# Reading a nanobody's interface with acylphosphatase

The target, acylphosphatase from *Acinetobacter lanii*: MPNRTMKLRIEGRVQGVGFRHWMLKQASKLSLKGYVKNIADGGVEAVISGEDHAIHEMLKKCLIGPLRAKVKNLNPVELRAHNVVFADFQILR

The starting binder, a 122-residue nanobody: QVQLQESGGGLVQAGGSLRLSCAASGNTSDIFYMGWYRQAPGKERELVAGINVNGVPNYADSVKGRFTISRDNAKNTVYLQMNSLKPEDTAVYYCAVKSFGSSSSPLVYRYWGQGTQVTVSS

A model of the two together, with the target as the first chain:
């Protein structure tokens, strides 16, 4: 099946709680590629690319996040531009 | 595949209260977020309040302390209690839900109600 790509804007108490490192570990386990980074308004932005079942599993995990997080909203948007290819999953700064 | 039935809008004097309700039916098992948005004439639709599958609420700054969102999971119904209403709260209020999709596409569905008018007179 072709890979699909989802962009997330994760709102809540999600910075300074280990969210990005937690997400890197989950993405590795799920064979998802893309990135995660903190954004200026206090949220987290992520892009995840892979098979549908892996994307849905990551979305379900992100509704909870790591132990110290309090996730309010994910704001998922599917990206349909196919000119961006990810080789791995990275934490961006 | 999700149908939304809204109720509770109307005309109210400033300082008054209204309670909005939105019942979701159909394929509701994959709903992960329910909420209320509003749109005043000439403005963009904005989030008012939402509540995720874990019961964590989210509010716009302009309504914090005055509005309360709650959810009855057994009825798949979300409520918005609106207290201390102001003329600037006048808008069409839309119920909205987000649901995970199937492998057929898209990965996430968004469903909207038809909207209910809330008018706050001074």
């Amino acid at each position: 099946m072709p890979n699909r790509t989802m962009k997330l804007r994760i709102e809540g108490r999600v910075q300074g709680v280990g969210f990005r490192h937690w997400m890197l570990k989950q993405a590795s386990k799920l064979s998802l590629k893309g990135y995660v980074k903190n954004i200026a308004d206090g949220g987290v932005e992520a892009v995840i690319s892979g098979e549908d079942h892996a994307i849905h599993e990551m979305l379900k995990k992100c509704l909870i996040g790591p132990l110290r997080a309090k996730v309010k909203n994910l704001n998922p948007v599917e990206l349909r531009a196919h000119n961006v290819v990810f080789a791995d999953f990275q934490i961006l700064r | 595949q999700v149908q939304l039935q809204e109720s509770g809008g109307g005309l109210v004097q400033a300082g008054g209260s209204l309670r909005l309700s939105c019942a979701a039916s159909g394929n509701t098992s994959d709903i992960f977020y329910m909420g209320w948005y509003r749109q005043a004439p000439g403005k963009e639709r904005e989030l008012v309040a939402g509540i995720n599958v874990n019961g964590v609420p989210n509010y716009a700054d302009s309504v914090k302390g005055r509005f309360t969102i709650s959810r009855d999971n057994a009825k798949n119904t979300v409520y918005l209690q609106m207290n201390s209403l102001k003329p600037e709260d006048t808008a069409v209020y839309y119920c909205a839900v987000k649901s995970f999709g199937s492998s057929s596409s898209p990965l996430v569905y968004r469903y909207w109600g038809q909207g209910t008018q809330v008018t706050v007179s001074s």

The site spans a target helix, from Asp52 to Ile64, and neighbouring strands carrying Arg4, Met6 and Lys70 through Glu78. The binder's CDR3 loop covers the helix and reaches the strands, CDR1 lies against Leu63, Asn73 and Pro76, and CDR2 meets Lys70 through Lys72. Numbering is sequential along each chain, with no antibody scheme.

No experiment stands behind these structures or outcomes; all are predictions. Each mutant is built on the best design so far, the baseline, and its changes are kept only if it beats that baseline.

## Along the helix and the strand edge

In the binder's CDR3, Ser102 grazes target His56. Leu107 lies against target Arg4, Met6, Asp52, Ile55, His56 and Glu78, with a backbone hydrogen bond to His56. Would you call Ser102→Leu + Leu107→Ile a stronger or weaker binder?

Weaker, by prediction, with no dependable docking to inspect. Added bulk at 102 or branching near the backbone at 107 could upset the loop, but the two cannot be separated.

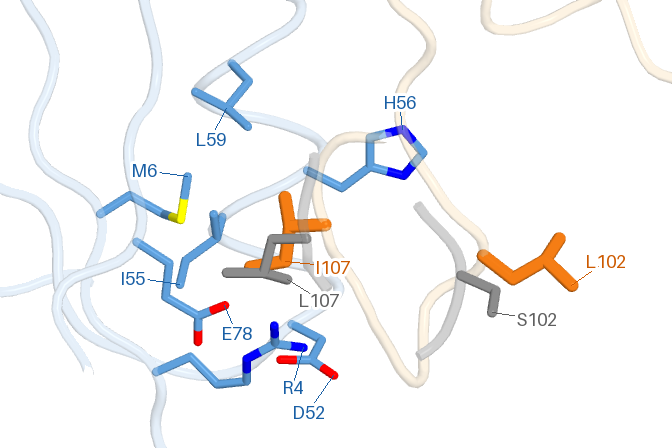
Ser102→Leu + Leu107→Ile near target Arg4, Ile55 and His56, with old side chains gray, new ones orange and target residues blue. Dashes in these pictures mark polar contacts in a single prediction; the text follows the consensus of the predictions, so the two can differ.

Binder Phe32, in CDR1, rests on target Leu63 and Pro76, while Gly101 in CDR3 skims His56. Would Phe32→Tyr + Gly101→His disrupt binding?

Yes, predicted binding suffers, and the placement becomes uncertain. A hydroxyl may be unwelcome on that greasy patch, or the loop may need glycine's flexibility.

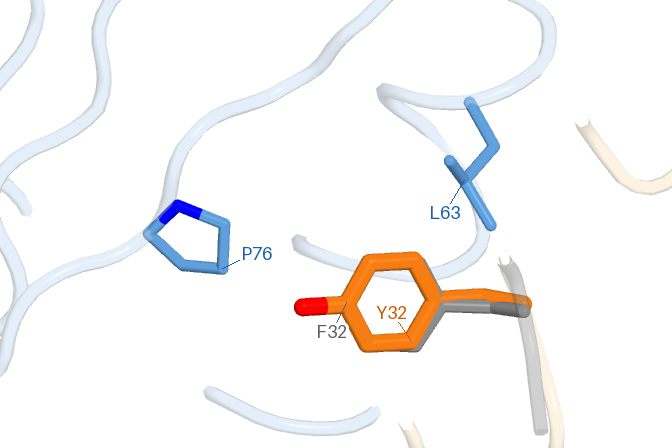
Phe32→Tyr beside target Leu63 and Pro76.

Binder Tyr33, also in CDR1, leans on target Asn73. Does Tyr33→Leu bind better or worse than the baseline?

Worse, in the model, and no reliable arrangement emerges. In this design, the ring may help steady the binder against the strand.

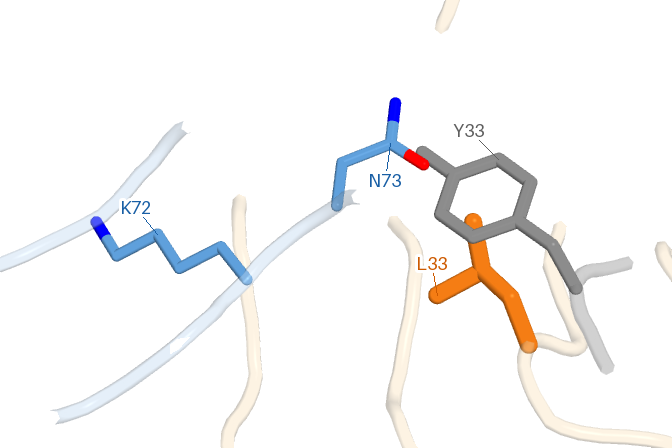
Tyr33→Leu beside target Lys72 and Asn73.

Binder Phe100, in CDR3, sits on the target helix at Leu59, Lys60 and Leu63. What happens to affinity with Phe100→Glu?

Predicted affinity falls sharply, leaving no trustworthy pose. Burying a charge against leucines is probably too costly, even with a lysine nearby.

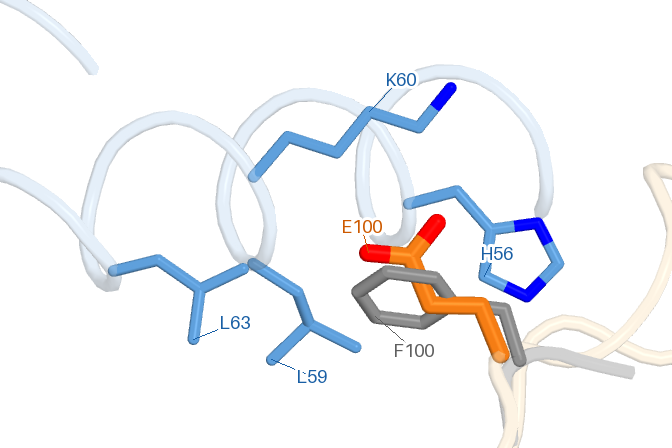
Phe100→Glu laid onto the earlier design's pose, with target His56, Leu59, Lys60 and Leu63.

Binder Asn58, in CDR2, touches target Lys72. Does Asn58→Lys strengthen or weaken the complex?

It greatly weakens the modelled complex, which has no clear geometry. Repulsion between the lysines is a likely cause.

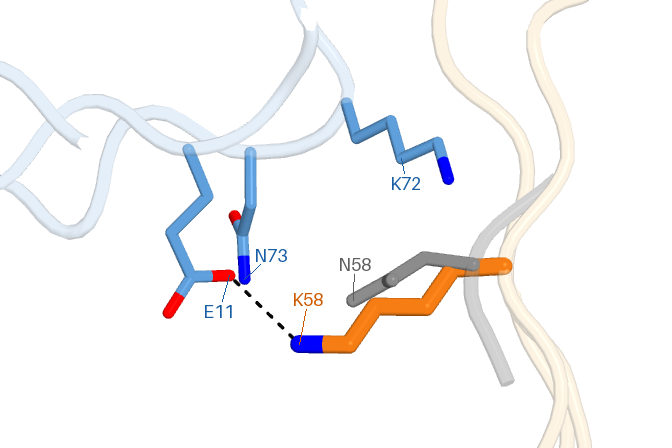
Asn58→Lys near target Glu11, Lys72 and Asn73.

Binder Asp30, in CDR1, has no lasting contact with the target. Would Asp30→Gln make a stronger or weaker binder?

Much stronger, by prediction, and this becomes the baseline. Gln30 only brushes target His56, but the whole binder shifts. Its Ser103 gains a backbone hydrogen bond to His56, and its Pro106 settles on Asp52 and Ile55. Meanwhile, Phe100 leaves target Lys60, and Leu107 leaves Met6 and Asp52. The benefit seems to come from this reseating, though glutamine's own contacts do not explain it.

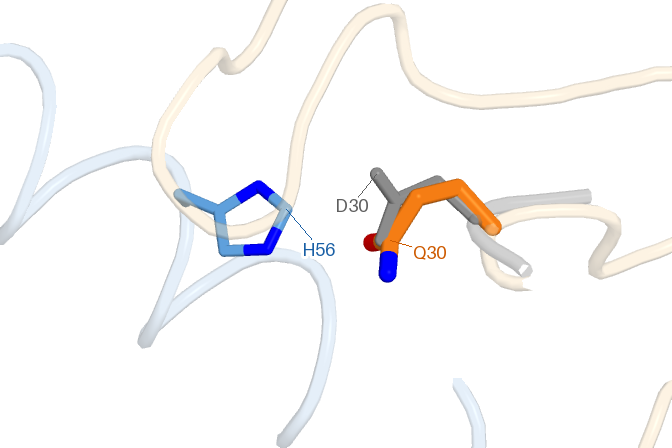
Asp30→Gln near target His56.

## The CDR3 tip and the CDR2 flank

Binder Leu107 now lies against target Arg4. Would Leu107→Phe disrupt binding?

Yes, severely, the model says. The ring reaches target Arg4, Met6, Asp52, Ile55 and Glu78, and binder Phe100 gains Lys60 and Leu63. But Pro106 comes off Asp52 and Ile55, and Ser103 loses its bond to His56. Phenylalanine appears to displace its neighbour, so touching more residues need not mean fitting better.

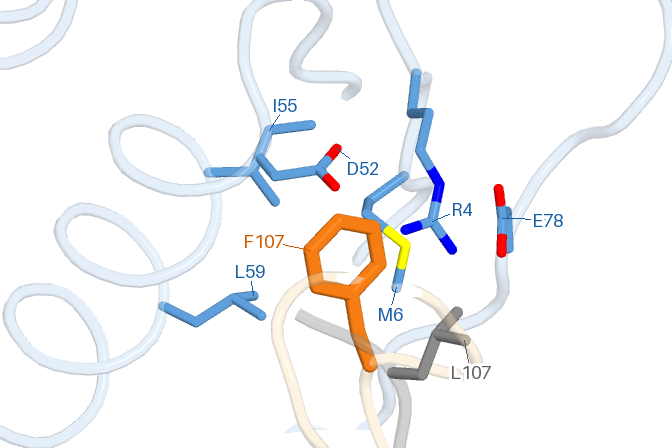
Leu107→Phe among target Arg4, Met6, Asp52, Ile55, Leu59 and Glu78.

Binder Val53, in CDR2, just reaches target Leu63. Does Val53→Trp bind better or worse than the baseline?

Worse; computed binding drops. Tryptophan hydrogen-bonds to the backbone of target Leu63 and lies against Leu63, Val71 and Asn73. Binder Pro106 gains Arg4, while Asn58 loses Lys72. The large ring may pry CDR2 away from the strand.

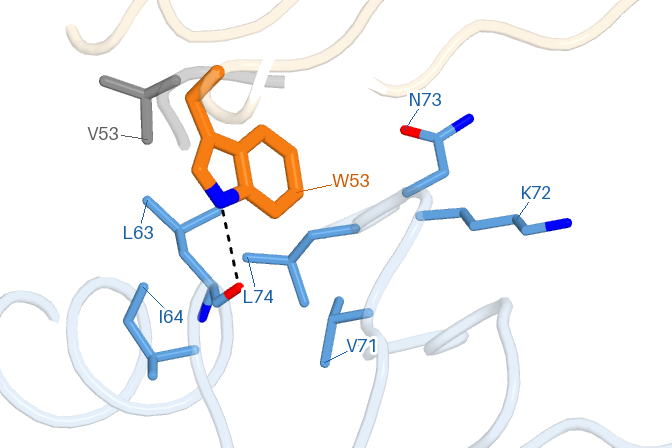
Val53→Trp among target Leu63, Ile64 and Val71 through Leu74.

Binder Asn52, also in CDR2, hydrogen-bonds to the backbone of target Val71. What happens to affinity with Asn52→Thr?

Predicted affinity rises, giving a new baseline. Threonine trades that bond for packing on target Leu63 and Lys72. Binder Gln30 now hydrogen-bonds to Lys60, and Phe100 moves off His56 onto Lys60 and Leu63, although Ser103 loses its bond to His56. A compact, partly nonpolar side chain probably lets the neighbouring loops sit better.

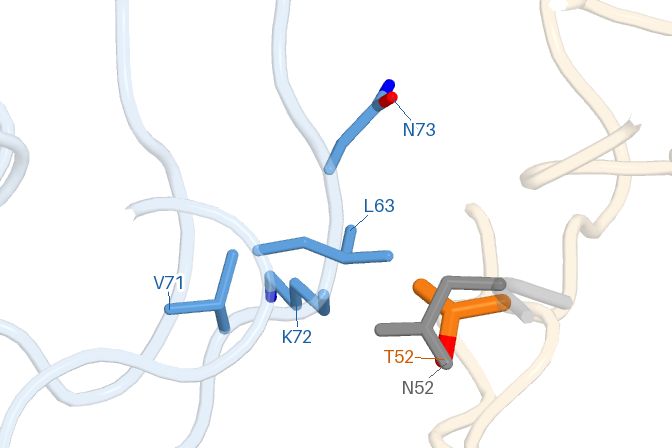
Asn52→Thr beside target Leu63, Val71, Lys72 and Asn73.

Binder Asn54, in CDR2, skims target Leu63 and Ile64. Ser103 rests on target His53, and their backbones share a hydrogen bond. Does Asn54→Asp + Ser103→Asn strengthen or weaken the complex?

It weakens it greatly in the prediction. Asp54 stays at the margin, Asn103 loses the hold on His53, and binder Gln30 loses its bond to Lys60. The loosened helix contact could be responsible, as could a charge beside nonpolar residues.

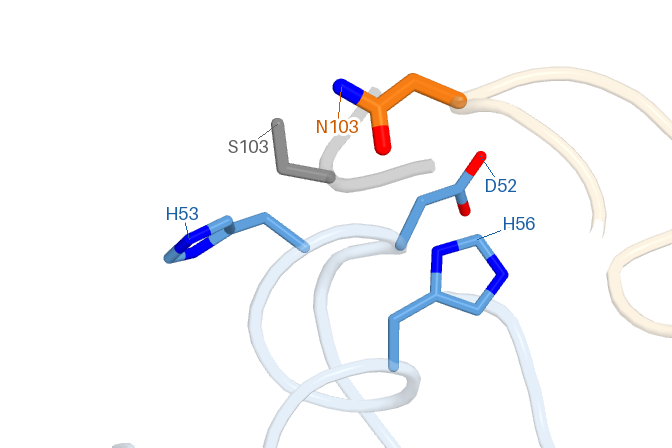
Ser103→Asn near target Asp52, His53 and His56, with the old binder laid onto the new pose.

Binder Pro106 nestles against target Arg4, Asp52, Ile55 and His56. Would Pro106→Gln make a stronger or weaker binder?

Neither; the prediction is comparable, so proline stays. Glutamine only brushes target Arg4, Glu78 and Arg80, and binder Gln30 loses its bond to Lys60. However, Leu107 picks up target Asp52, Phe32 picks up Pro76 and Phe100 picks up His56, which may compensate.

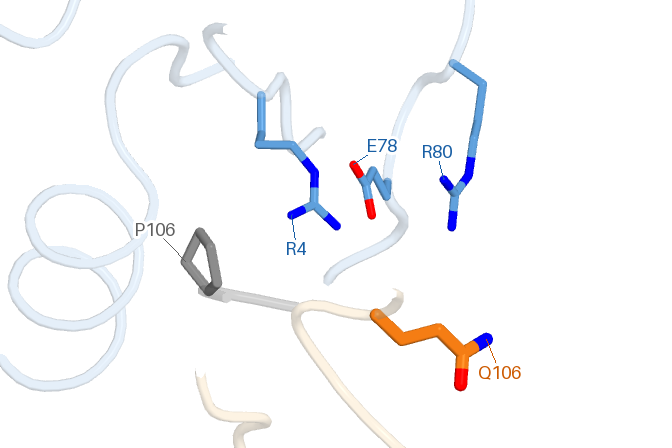
Pro106→Gln near target Arg4, Glu78 and Arg80, with the old binder laid onto the new pose.

## The leucine patch and its polar borders

Binder Lys98, in CDR3, hydrogen-bonds to target Asn73, Asn75 and the Leu74 backbone. Phe100 covers target Leu59, Lys60, Leu63 and Leu74. Would Lys98→Arg + Phe100→Tyr disrupt binding?

Yes, modelled binding declines. Arginine makes none of lysine's bonds, merely skimming Asn75 and Pro76. Tyrosine lies on His56, Leu59 and Lys60, away from Leu63 and Leu74, and binder Ser103 lets go of His53. Both changes look conservative, yet either could spoil a close fit.

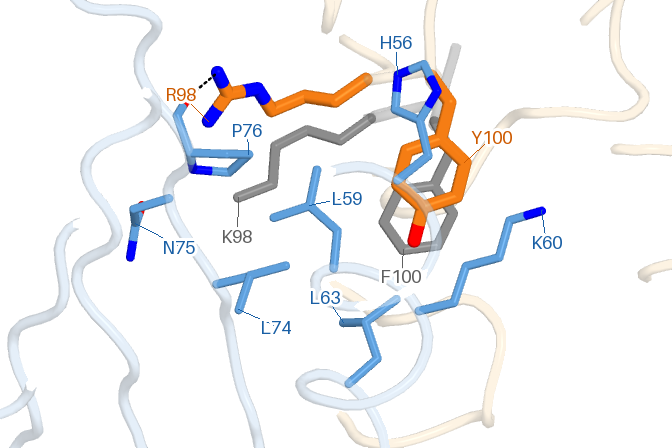
Lys98→Arg + Phe100→Tyr with target His56, Leu59, Lys60, Leu63 and Leu74 through Pro76.

With binder Phe100 on that same leucine patch, does Phe100→Asn bind better or worse than the baseline?

Far worse, by prediction, with no convincing docking. Neutral asparagine fares poorly just as glutamate does, suggesting that the patch needs a broad nonpolar side chain.

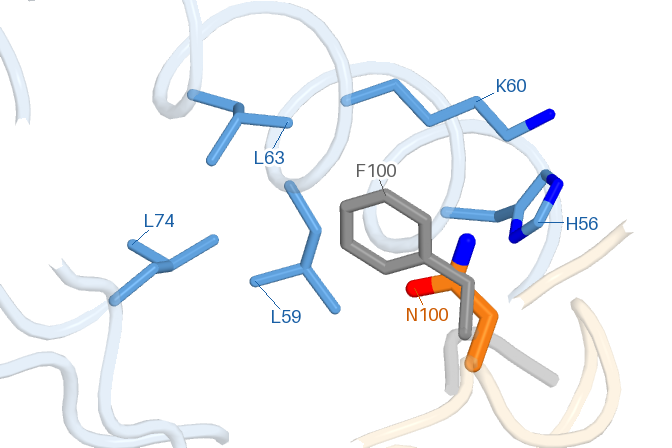
Phe100→Asn laid onto the earlier design's pose, with target His56, Leu59, Lys60, Leu63 and Leu74.

Binder Ser103 holds target His53, while Leu107 now touches Met6 and Glu78. What happens to affinity with Ser103→Arg + Leu107→His?

Computed affinity rises, and both changes enter the baseline. Arginine keeps the backbone bond and lies along target His53 and His56. Histidine hydrogen-bonds to target Arg4 and rests on Glu78, while binder Thr52 slips off Leu63. A longer reach at 103 and a polar ring at 107 both plausibly suit this polar rim, but neither can be credited alone.

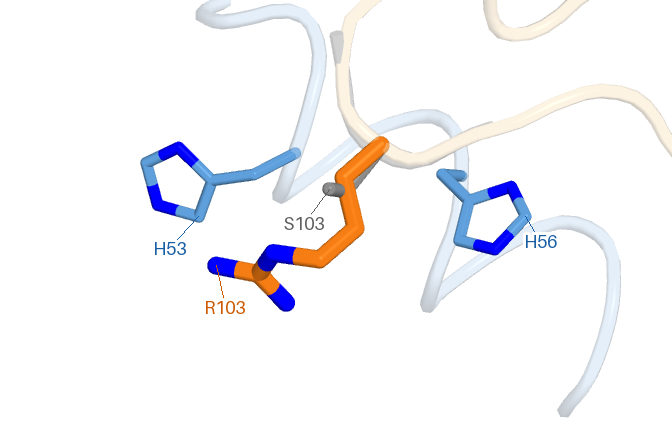
Ser103→Arg beside target His53 and His56.

Binder Phe32 now rests on target Leu63 and Leu74, and Val56 in CDR2 touches Lys72. Does Phe32→Glu + Val56→Arg strengthen or weaken the complex?

The modelled complex is far weaker and its geometry unclear. Either change could be costly, since one puts an acid on leucines and the other brings a positive charge toward lysines.

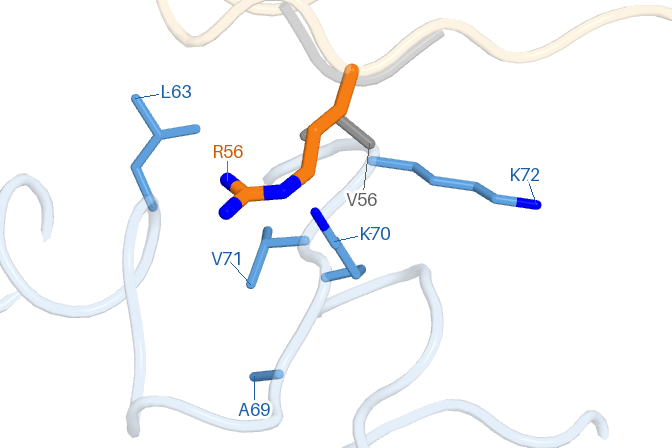
Val56→Arg laid onto the earlier design's pose, with target Leu63 and Ala69 through Lys72.

Binder Tyr33 still leans on target Asn73. On the present baseline, would Tyr33→Leu make a stronger or weaker binder?

Stronger, by prediction, and leucine is kept. It only grazes target Lys72 and Asn73, so its contacts do not explain the gain. The same change hurts the starting design; perhaps the reseated binder no longer needs the ring's support. A substitution's value can depend on the changes around it.

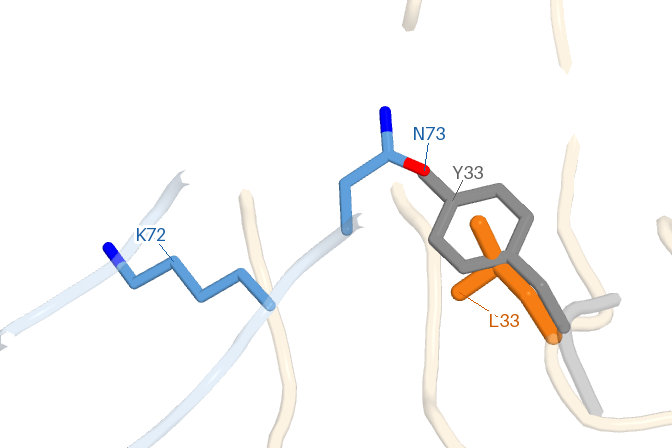
Tyr33→Leu beside target Lys72 and Asn73.

## Between helix and strands

Binder Pro106 remains against target Arg4, Asp52, Ile55 and His56. Would Pro106→Ile disrupt binding?

Yes, predicted binding drops steeply. Isoleucine keeps most of these partners but swaps His56 for Met6. Although binder Asn54 and Arg103 gain hydrogen bonds, Phe32 and Lys98 both lose target Leu74, and Phe100 loses Lys60. Isoleucine may wedge into the site and tilt the binder.

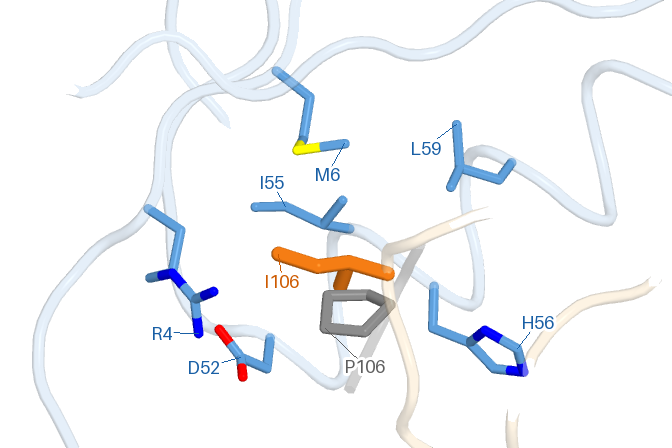
Pro106→Ile among target Arg4, Met6, Asp52, Ile55, His56 and Leu59.

Binder Lys98 still bonds to target Asn73, Asn75 and the Leu74 backbone. Does Lys98→Leu bind better or worse than the baseline?

Much worse in the model, with no credible placement. Leucine cannot donate side-chain hydrogen bonds, so it probably leaves those target oxygens without a partner.

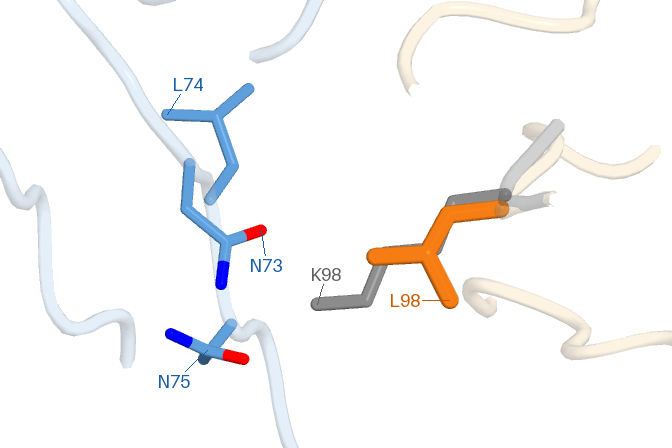
Lys98→Leu laid onto the earlier design's pose, with target Asn73, Leu74 and Asn75.

With binder Pro106 against target Arg4, Asp52, Ile55 and His56, what happens to affinity with Pro106→Val?

Predicted affinity falls sharply. Valine touches the same residues as isoleucine, and binder Phe32, Lys98 and Phe100 all lose their packing or bonding to target Leu74. Both replacements branch near the backbone and stay in the site, whereas the tolerated glutamine moves out. That suggests a problem of shape, though glutamine is tested on an earlier baseline.

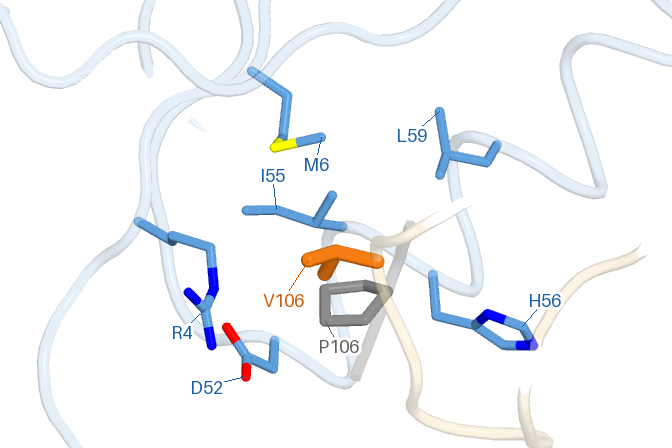
Pro106→Val among target Arg4, Met6, Asp52, Ile55, His56 and Leu59.

## What this target wants

The best design carries Asp30→Gln + Tyr33→Leu + Asn52→Thr + Ser103→Arg + Leu107→His. It is predicted to bind far better than the start, with a confidently modelled interface.

Its sequence: QVQLQESGGGLVQAGGSLRLSCAASGNTSQIFLMGWYRQAPGKERELVAGITVNGVPNYADSVKGRFTISRDNAKNTVYLQMNSLKPEDTAVYYCAVKSFGSRSSPHVYRYWGQGTQVTVSS

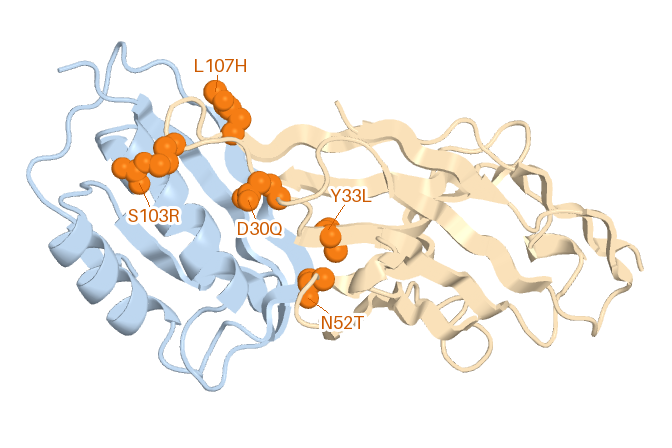
The whole final complex, with the target pale blue, the binder pale orange and side chains that differ from the start as orange spheres.

The predictions favor a nonpolar centre, with binder Phe100 and Phe32 covering the target's Leu59, Leu63 and Leu74. Beside it, they favor Lys98 as a hydrogen-bond donor to target Asn73, Asn75 and the Leu74 backbone.

Along the helix, they favor neutral Gln30 reaching target Lys60 and compact Pro106 against Asp52 and Ile55. Binder Arg103 and His107, supported only as a pair, meet target His53, His56 and Arg4. Near target Lys70 and Lys72, the preferred binder residues are modest and uncharged: Thr52, Val56 and Asn58. Leu33 helps only with the other changes in place.

The predictions argue against glutamate or asparagine at binder position 100, leucine at 98 and positive charge facing target Lys72. They also disfavor tryptophan at 53, phenylalanine at 107, and valine or isoleucine at 106, all of which gain local contacts while costing others elsewhere.